# Shaping a nanobody against a bacterial toxin

The target is a bacterial toxin, or possibly one domain of it: MLKILTSPEAENDLDEIWWYIAQDNPDSADKLLDEIEETSRKLARFINMGRSRDELHPGLKSFPVGMYLIFYMPICGGIEIVRVLHGMMDIDSFF

The starting nanobody, numbered sequentially along its chain: QVQLQESGGGLVQPGGSLRLSCAASGFTFSNYSMYWVRQAPEKGLEWVSTISADGSNTYYKDSVKGRFTVSRDNAKNTLYLQMNSLKPEDAAQYYCARPKSSFTRRLDSLYRGQGTQVTVSS

In silico complex, binder last:
């Protein structure tokens, strides 16, 4: 099975996203995390699906899920999720 | 295997305080965000609070914000919940919890302990 590792920062991102949405709609928060997981599994299989973000960090890629971007890097046997950030954020400040 | 043991519950009057503790073992405690959930009689589980692995980020259900404080001591593998200004609606079985994966916060996908009872009576 392909590896999907989650950085400590991405773990915090997922907590923040979940709590923000779940205040109004826990089911919607759960569905978004499901979509992020499903997308991450696809990215582990098809690493080049994402947009190259070498301007932020060499080897970094991004892929959208809803209003959020999954930032990830290839690793041996899969990917690492580096950050999960809202697309309206100042992305450069997180790298 | 993941083991979580809650303690510190009891009977308190409205406006009172309690401090809950949770002893963790069977995993590297400092690598995981930790959660408090609770269940009132004849109600479902609900999320109360979350603290990040290094303790730098905390989140609270709106109804407890400002009254409850989550904290952790990674050297002791212990999670805490300080509960102040307790109200009757806070009465519940309280559980220390950890989601089973990075991508779920579903209440049916948790490691949790046996819980500790908090009773608030006037």
């Amino acid at each position: 099975m392909l590896k999907i590792l989650t950085s400590p920062e991405a773990e915090n991102d997922l907590d923040e996203i979940w709590w923000y949405i779940a205040q109004d709609n826990p089911d919607s928060a759960d569905k978004l995390l499901d979509e992020i997981e499903e997308t991450s599994r696809k990215l582990a299989r098809f690493i080049n699906m994402g947009r190259s973000r070498d301007e932020l960090h060499p080897g970094l890629k991004s892929f959208p899920v809803g209003m959020y971007l999954i930032f990830y890097m290839p690793i041996c046997g899969g990917i690492e999720i580096v950050r999960v950030l809202h697309g309206m954020m100042d992305i450069d400040s997180f790298f | 295997q993941v083991q979580l043991q809650e303690s510190g519950g009891g009977l308190v009057q409205p406006g009172g305080s309690l401090r809950l503790s949770c002893a963790a073992s069977g995993f590297t405690f400092s690598n995981y965000s930790m959660y408090w959930v609770r269940q009132a009689p004849e109600k479902g589980l609900e999320w109360v609070s979350t603290i990040s692995a290094d303790g730098s980020n905390t989140y609270y259900k709106d109804s407890v914000k400002g009254r409850f404080t989550v904290s952790r001591d990674n050297a002791k593998n212990t999670l805490y919940l300080q509960m102040n200004s307790l109200k009757p609606e806070d009465a519940a079985q309280y559980y220390c919890a950890r989601p089973k994966s990075s991508f779920t916060r579903r209440l049916d996908s948790l490691y949790r302990g046996q819980g500790t009872q908090v009773t608030v009576s006037s």

Every structure and change in binding described here is computed, not measured.

## The CDR2 and CDR3 loops

What happens with leucine in place of the nanobody's Ser52, isoleucine in place of Tyr59 and asparagine in place of Ser102? Ser52 grazes target Asn12, Tyr59 rests on target Asp15, Glu16 and Trp19, and Ser102 touches target Thr6 and hydrogen-bonds to Glu11.

This step is predicted to diminish binding sharply. No reliable complex emerges, so contacts cannot reveal which mutation is responsible.

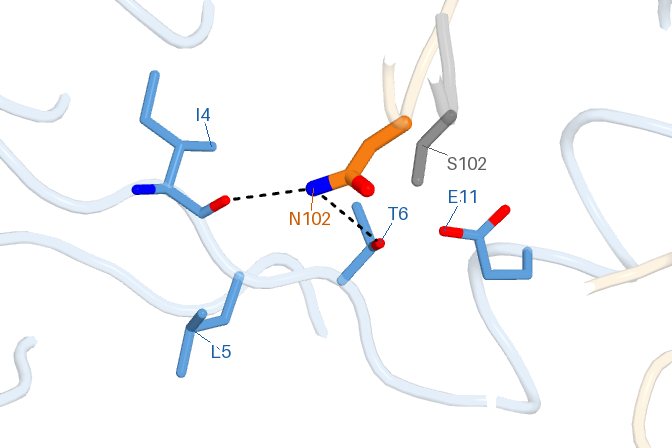
Asparagine in place of Ser102 near target Thr6 and Glu11, with the old side chain gray, the new orange and target residues blue. These views use one predicted model apiece and draw its polar contacts as dashes; the text goes by what most predictions agree on, which may be fewer bonds.

What about arginine in place of Ser102 and tryptophan in place of Phe103, whose ring sits among target Ile4, Leu14, Ile36 and Glu37?

Predicted binding is greatly diminished, and the model cannot place the nanobody with confidence. Two enlarged neighbors may crowd this part of CDR3.

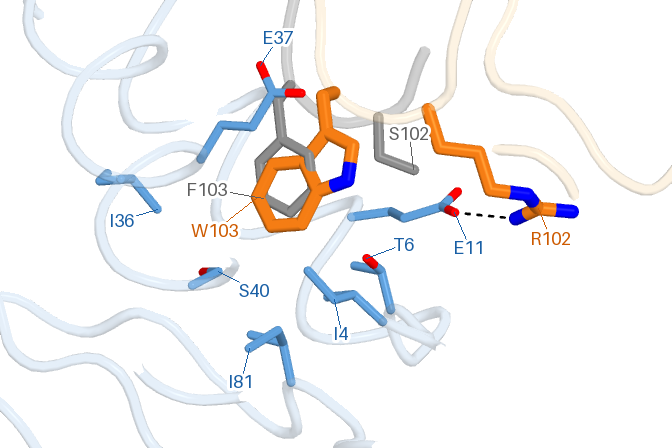
Tryptophan in place of Phe103 and arginine in place of Ser102, near target Ile4, Thr6 and Ile36.

How does the design respond to leucine in place of Phe103 and asparagine in place of Arg106, which forms salt bridges with target Asp30 and Asp34?

The pair is expected to diminish binding severely, leaving no dependable structure. Losing the aromatic ring, the positive charge or both could be the cause.

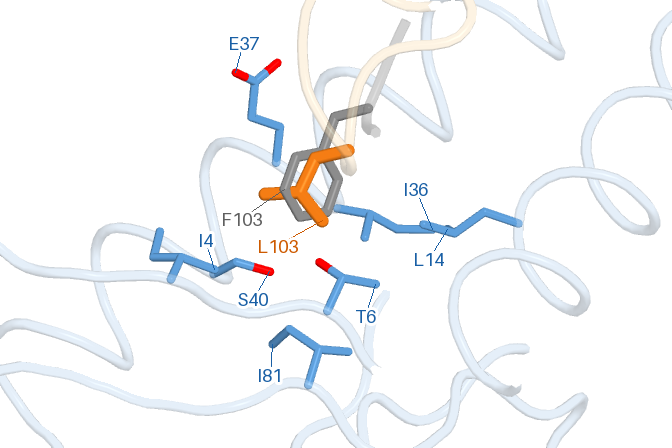
Leucine in place of Phe103, among target Ile4, Leu14, Ile36 and Glu37.

What follows from arginine in place of Asn31, leucine in place of Ser102 and serine in place of Thr104? Asn31, in CDR1, has no steady partner, Ser102 meets target Thr6 and Glu11, and Thr104 brushes target Leu33.

Together they are predicted to diminish binding. Arg31 hydrogen-bonds to the backbone of target Thr6, Leu102 touches Thr6 without bonding to Glu11, and Ser104 makes no lasting contact. Binder Thr50 also loses its hold on target Trp19, which may contribute.

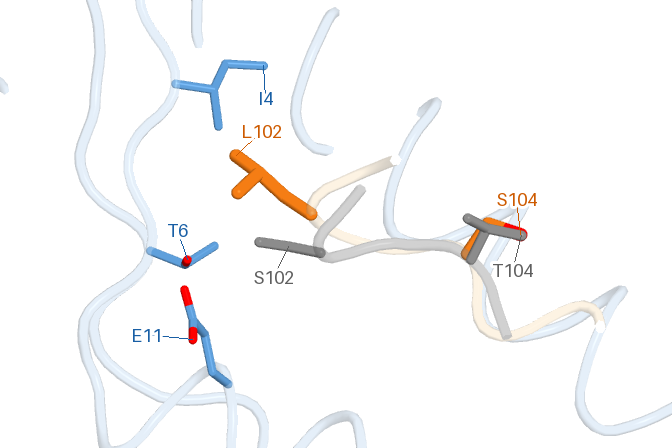
Leucine in place of Ser102 and serine in place of Thr104, with target Ile4, Thr6 and Glu11.

And if serine in place of Thr104 comes with leucine in place of Pro99, a CDR3 residue without steady target contact?

This combination is predicted to boost binding and replaces the starting design as the running best. Leu99 and Ser104 only skim target Glu11 and Leu33, respectively, while binder Arg105 now leans on Leu33. Such small contact changes suggest that the benefit lies in how the loop settles.

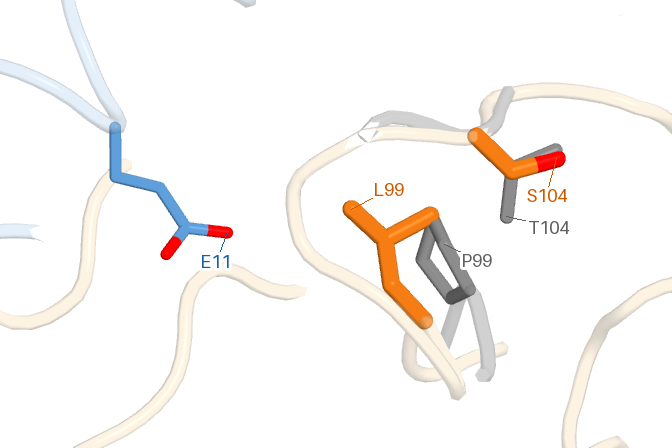
Serine in place of Thr104 and leucine in place of Pro99, with target Glu11.

## Along the target helix from Glu11 to Trp19

What comes of tryptophan in place of Tyr35, tyrosine in place of Ser102 and asparagine in place of Phe103? Tyr35, in CDR1, hydrogen-bonds to target Asp15, Ser102 to target Glu11, and Phe103 covers the target's nonpolar patch around Leu14.

Modelled binding is heavily diminished, with no trustworthy arrangement of the proteins. Polar asparagine probably suits that patch poorly, although either added bulk could also interfere.

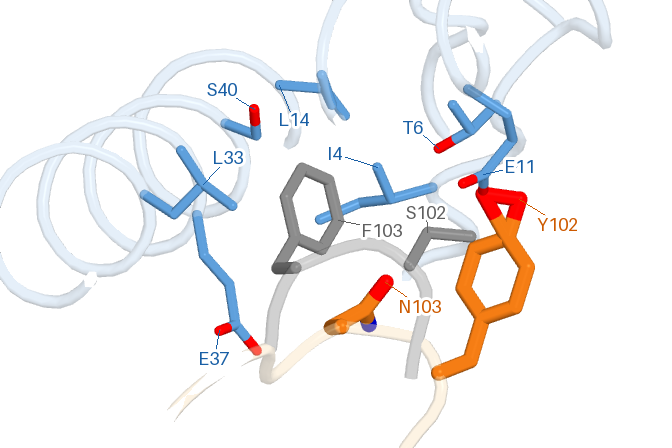
Asparagine in place of Phe103 and tyrosine in place of Ser102, near target Thr6, Glu11 and Leu14.

How do asparagine in place of Ser52, tryptophan in place of Tyr59 and asparagine in place of Arg106 fare? The outgoing residues respectively graze target Asn12, lie against Asp15, Glu16 and Trp19, and contact Asp30 and Asp34.

They are predicted to diminish binding greatly. Asn52 hydrogen-bonds to target Asn12 and Trp59 keeps tyrosine's partners, but Asn106 holds nothing steadily. The lost salt bridge to target Asp34 is one plausible cost, and Thr50's lost bond to target Trp19 another.

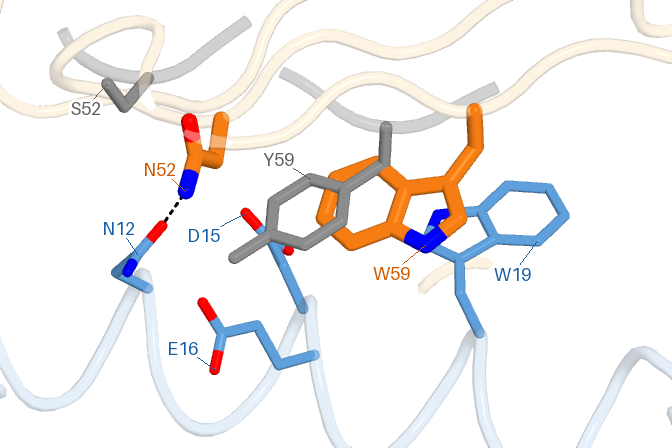
Tryptophan in place of Tyr59 and asparagine in place of Ser52, with target Asn12, Asp15, Glu16 and Trp19.

What does threonine do in place of both Ser52, beside target Asn12, and Ser102, beside target Thr6 and Glu11?

Predicted binding is sharply diminished. Thr52 presses against target Asn12, and Thr102 keeps target Thr6 but lacks the bond to Glu11. Each mutation adds only a methyl group, so space may be tight, perhaps at position 52, though their effects cannot be separated.

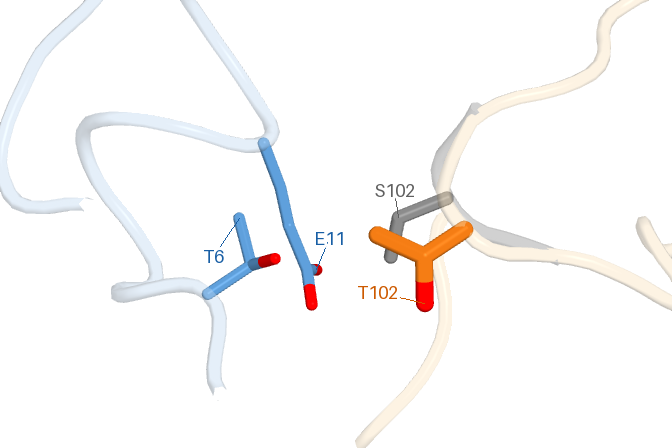
Threonine in place of Ser102, beside target Thr6 and Glu11.

Taken alone, what is the effect of asparagine in place of Ser52, which just reaches target Asn12?

It is expected to diminish binding greatly, despite a new hydrogen bond to Asn12. Framework Trp47 loses target Trp18, and binder Thr50 loses target Trp19. The larger side chain may tilt the nanobody away from these tryptophans, so that a local gain costs more elsewhere.

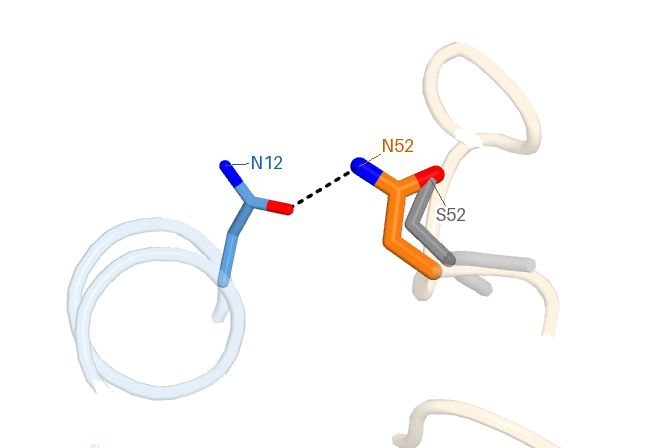
Asparagine in place of Ser52, beside target Asn12.

## The CDR1 and CDR3 loops

What results from arginine in place of Asn31, asparagine in place of Ser101 and valine in place of Ser102? Asn31 lacks a steady partner, Ser101 brushes target Glu37, and Ser102 meets target Thr6 and Glu11.

The step is predicted to boost binding, and all three mutations join the running best. Asn101 hydrogen-bonds to target Glu37, Val102 nestles against target Thr6 and Glu11, and Arg31 has no stable contact. Asparagine's longer reach and valine's compact packing are plausible contributors, though neither is tested alone.

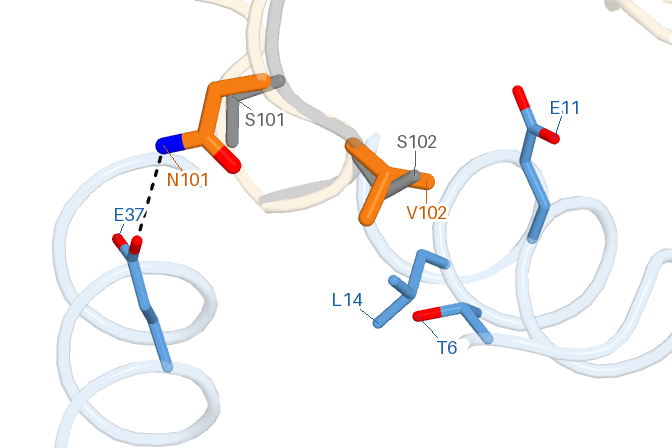
Valine in place of Ser102 and asparagine in place of Ser101, with target Thr6, Glu11 and Glu37.

What about glutamate in place of Tyr35 and tyrosine in place of Arg105? Both outgoing residues engage target Asp15, Arg105 through a salt bridge while also lying against target Trp18 and Leu33.

Computed binding is severely diminished, and no credible complex forms. Placing a negative charge near Asp15 while removing its positive partner probably turns attraction into repulsion.

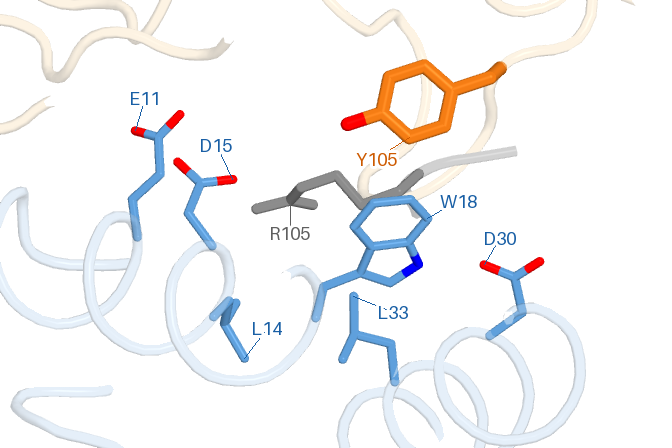
Tyrosine in place of Arg105, laid onto the earlier design's pose, near target Asp15, Trp18 and Leu33.

How does binding respond to histidine in place of Tyr32, a CDR1 residue with no steady target contact?

This mutation is predicted to boost binding and is carried forward. His32 only grazes target Glu11, but Arg31 now rests on target Pro8, Tyr59 hydrogen-bonds to target Glu16 while leaving Asp15, and Arg105 bonds to the backbone of target Glu11. The smaller ring may let surrounding residues seat better.

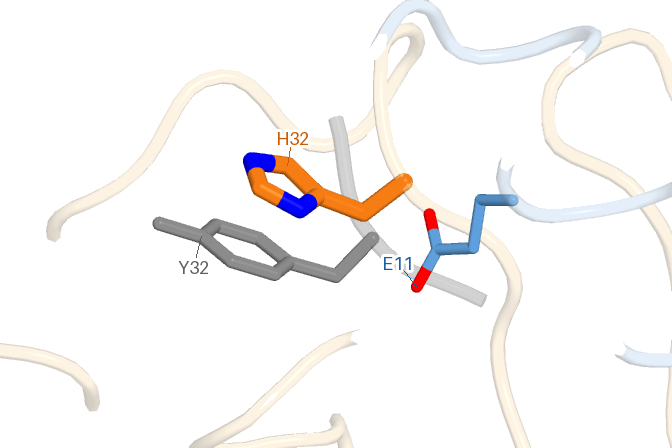
Histidine in place of Tyr32, near target Glu11.

What happens with tyrosine in place of His32, glycine in place of Asn101 and leucine in place of Phe103? The present residues respectively skim target Glu11, bond to Glu37 and cover the nonpolar patch.

The trio is expected to diminish binding sharply, and the nanobody's placement becomes uncertain. It reverses a favorable mutation, removes a hydrogen-bonding side chain and gives up an aromatic ring, so several costs may add up.

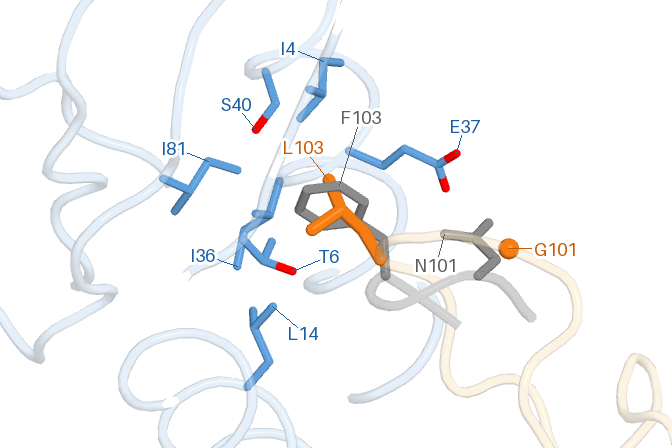
Leucine in place of Phe103 and glycine in place of Asn101, with target Ile4, Leu14, Ile36 and Glu37.

What is the effect of lysine in place of Leu99, which lightly touches target Glu11?

It is predicted to diminish binding greatly. Lys99 forms a salt bridge with target Asp15, but Trp47 loses target Trp18, Phe103 loses target Ile4, and Arg105 loses its bond to target Glu11. Since Arg105 already pairs with Asp15, another positive charge there may disturb the fit.

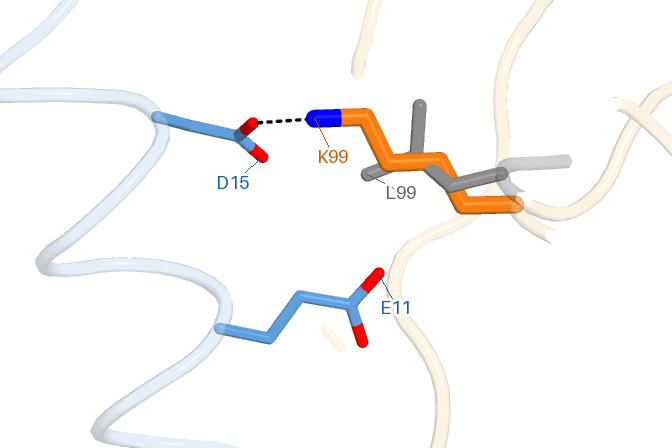
Lysine in place of Leu99, with target Glu11 and Asp15.

What follows from asparagine in place of Ser56, proline in place of Leu99 and serine in place of Val102? Ser56, in CDR2, has no steady partner, Leu99 skims target Glu11, and Val102 touches target Thr6 and Glu11.

Predicted binding is diminished. Asn56 and Pro99 make no lasting contact, Ser102 keeps only target Thr6, and Tyr59 loses its bond to target Glu16. The two returns to starting residues may undo earlier gains.

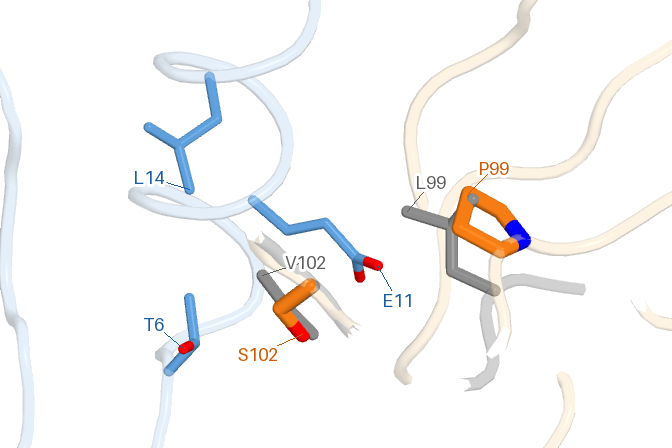
Serine in place of Val102 and proline in place of Leu99, near target Thr6, Glu11 and Leu14.

## The target's acidic and nonpolar patches

How do isoleucine in place of Thr50, asparagine in place of Arg105 and lysine in place of Arg106 fare? Thr50, in CDR2, hydrogen-bonds to target Trp19, and the arginines pair with target Asp15 and Asp34, respectively.

They are predicted to diminish binding heavily. Ile50 keeps its packing but cannot make the hydrogen bond, Asn105 retains only target Trp18, and Lys106 finds no steady partner. Losing the salt bridges probably matters, and charge alone seems insufficient at position 106.

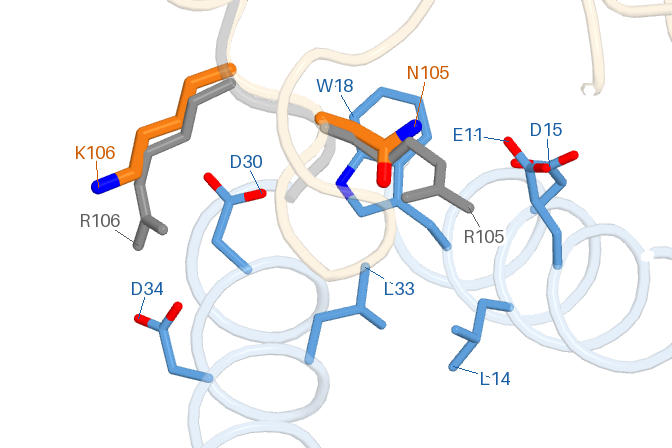
Asparagine in place of Arg105 and lysine in place of Arg106, with target Asp15, Trp18, Asp30 and Asp34.

What comes of tryptophan in place of Arg31, isoleucine in place of Tyr59 and tyrosine in place of Arg106? Arg31 touches target Pro8, Tyr59 bonds to target Asn12 and Glu16 while resting on Trp19, and Arg106 pairs with target Asp34.

Modelled binding is severely diminished. Trp31 still meets Pro8, but Ile59 keeps only Trp19 and Tyr106 has no stable contact. The missing hydrogen bonds and salt bridge are the likely costs.

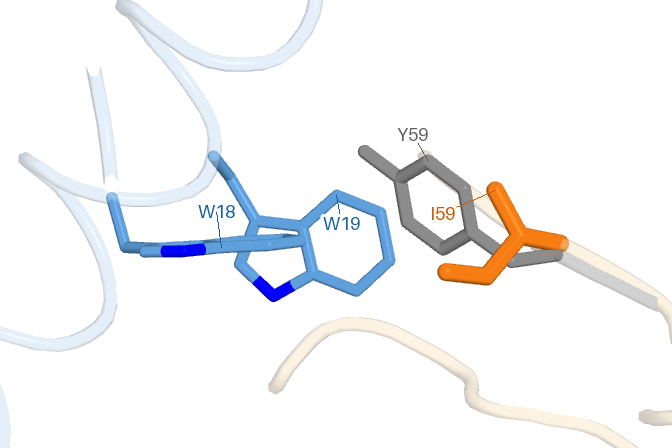
Isoleucine in place of Tyr59, with the old binder laid onto the new pose, near target Trp18 and Trp19.

What about arginine in place of Val102, which lies against target Thr6 and Glu11, and tryptophan in place of Phe103, on the nonpolar patch?

The pair is expected to diminish binding greatly. Arg102 merely brushes target Thr6 and Leu14, Trp103 misses target Ile4, and CDR1 loses contacts with target Pro8 and Glu11. The added bulk may push the loops out of position.

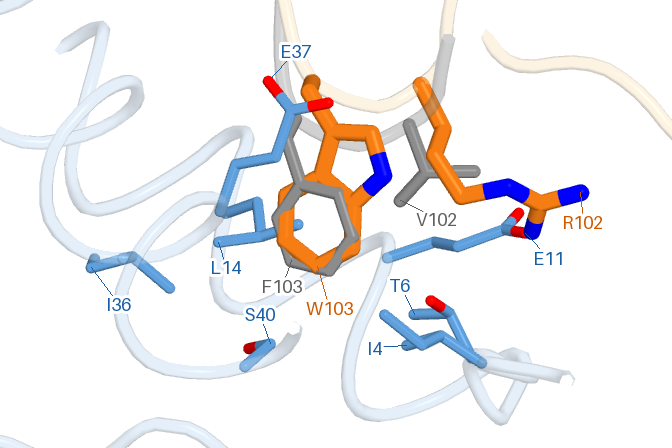
Tryptophan in place of Phe103 and arginine in place of Val102, with target Ile4, Thr6, Glu11 and Leu14.

## The whole interface

The best design overall is: QVQLQESGGGLVQPGGSLRLSCAASGFTFSRHSMYWVRQAPEKGLEWVSTISADGSNTYYKDSVKGRFTVSRDNAKNTLYLQMNSLKPEDAAQYYCARLKNVFSRRLDSLYRGQGTQVTVSS

It carries arginine in place of Asn31, histidine in place of Tyr32, leucine in place of Pro99, asparagine in place of Ser101, valine in place of Ser102 and serine in place of Thr104. Together these are predicted to boost binding greatly over the start, with a confidently modelled interface.

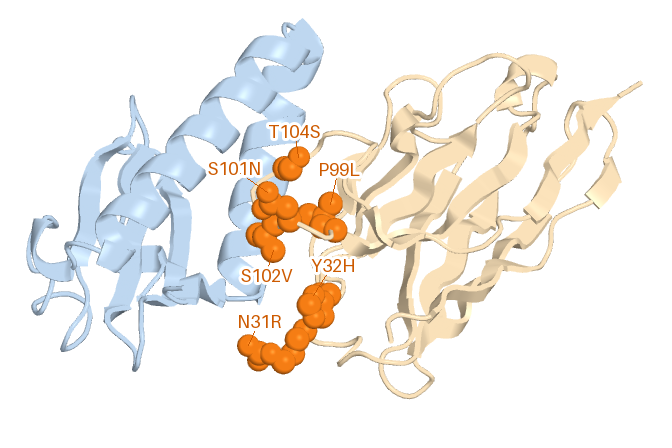
The whole final complex, with the target pale blue, the binder pale orange and side chains that differ from the start as orange spheres.

The predictions favor keeping the nanobody's original core. Phe103 supplies an aromatic ring for target Ile4, Leu14 and Ile36, while Arg105 and Arg106 offer long, positive side chains to target Asp15 and Asp34. Ser33 and Tyr35 hydrogen-bond to target Asp15, and Trp47, Thr50 and Tyr59 hold the helix around target Trp18 and Trp19.

Predicted gains come around that core: histidine at binder position 32 and, with evidence only from combinations, leucine at 99, a hydrogen-bonding asparagine at 101 and a compact valine at 102. The predictions disfavor enlarging Ser52, lysine at 99, and combinations that put bulky residues at 102 or replace Phe103 or either core arginine. Above all, they argue against gaining a hydrogen bond or salt bridge at the expense of existing packing.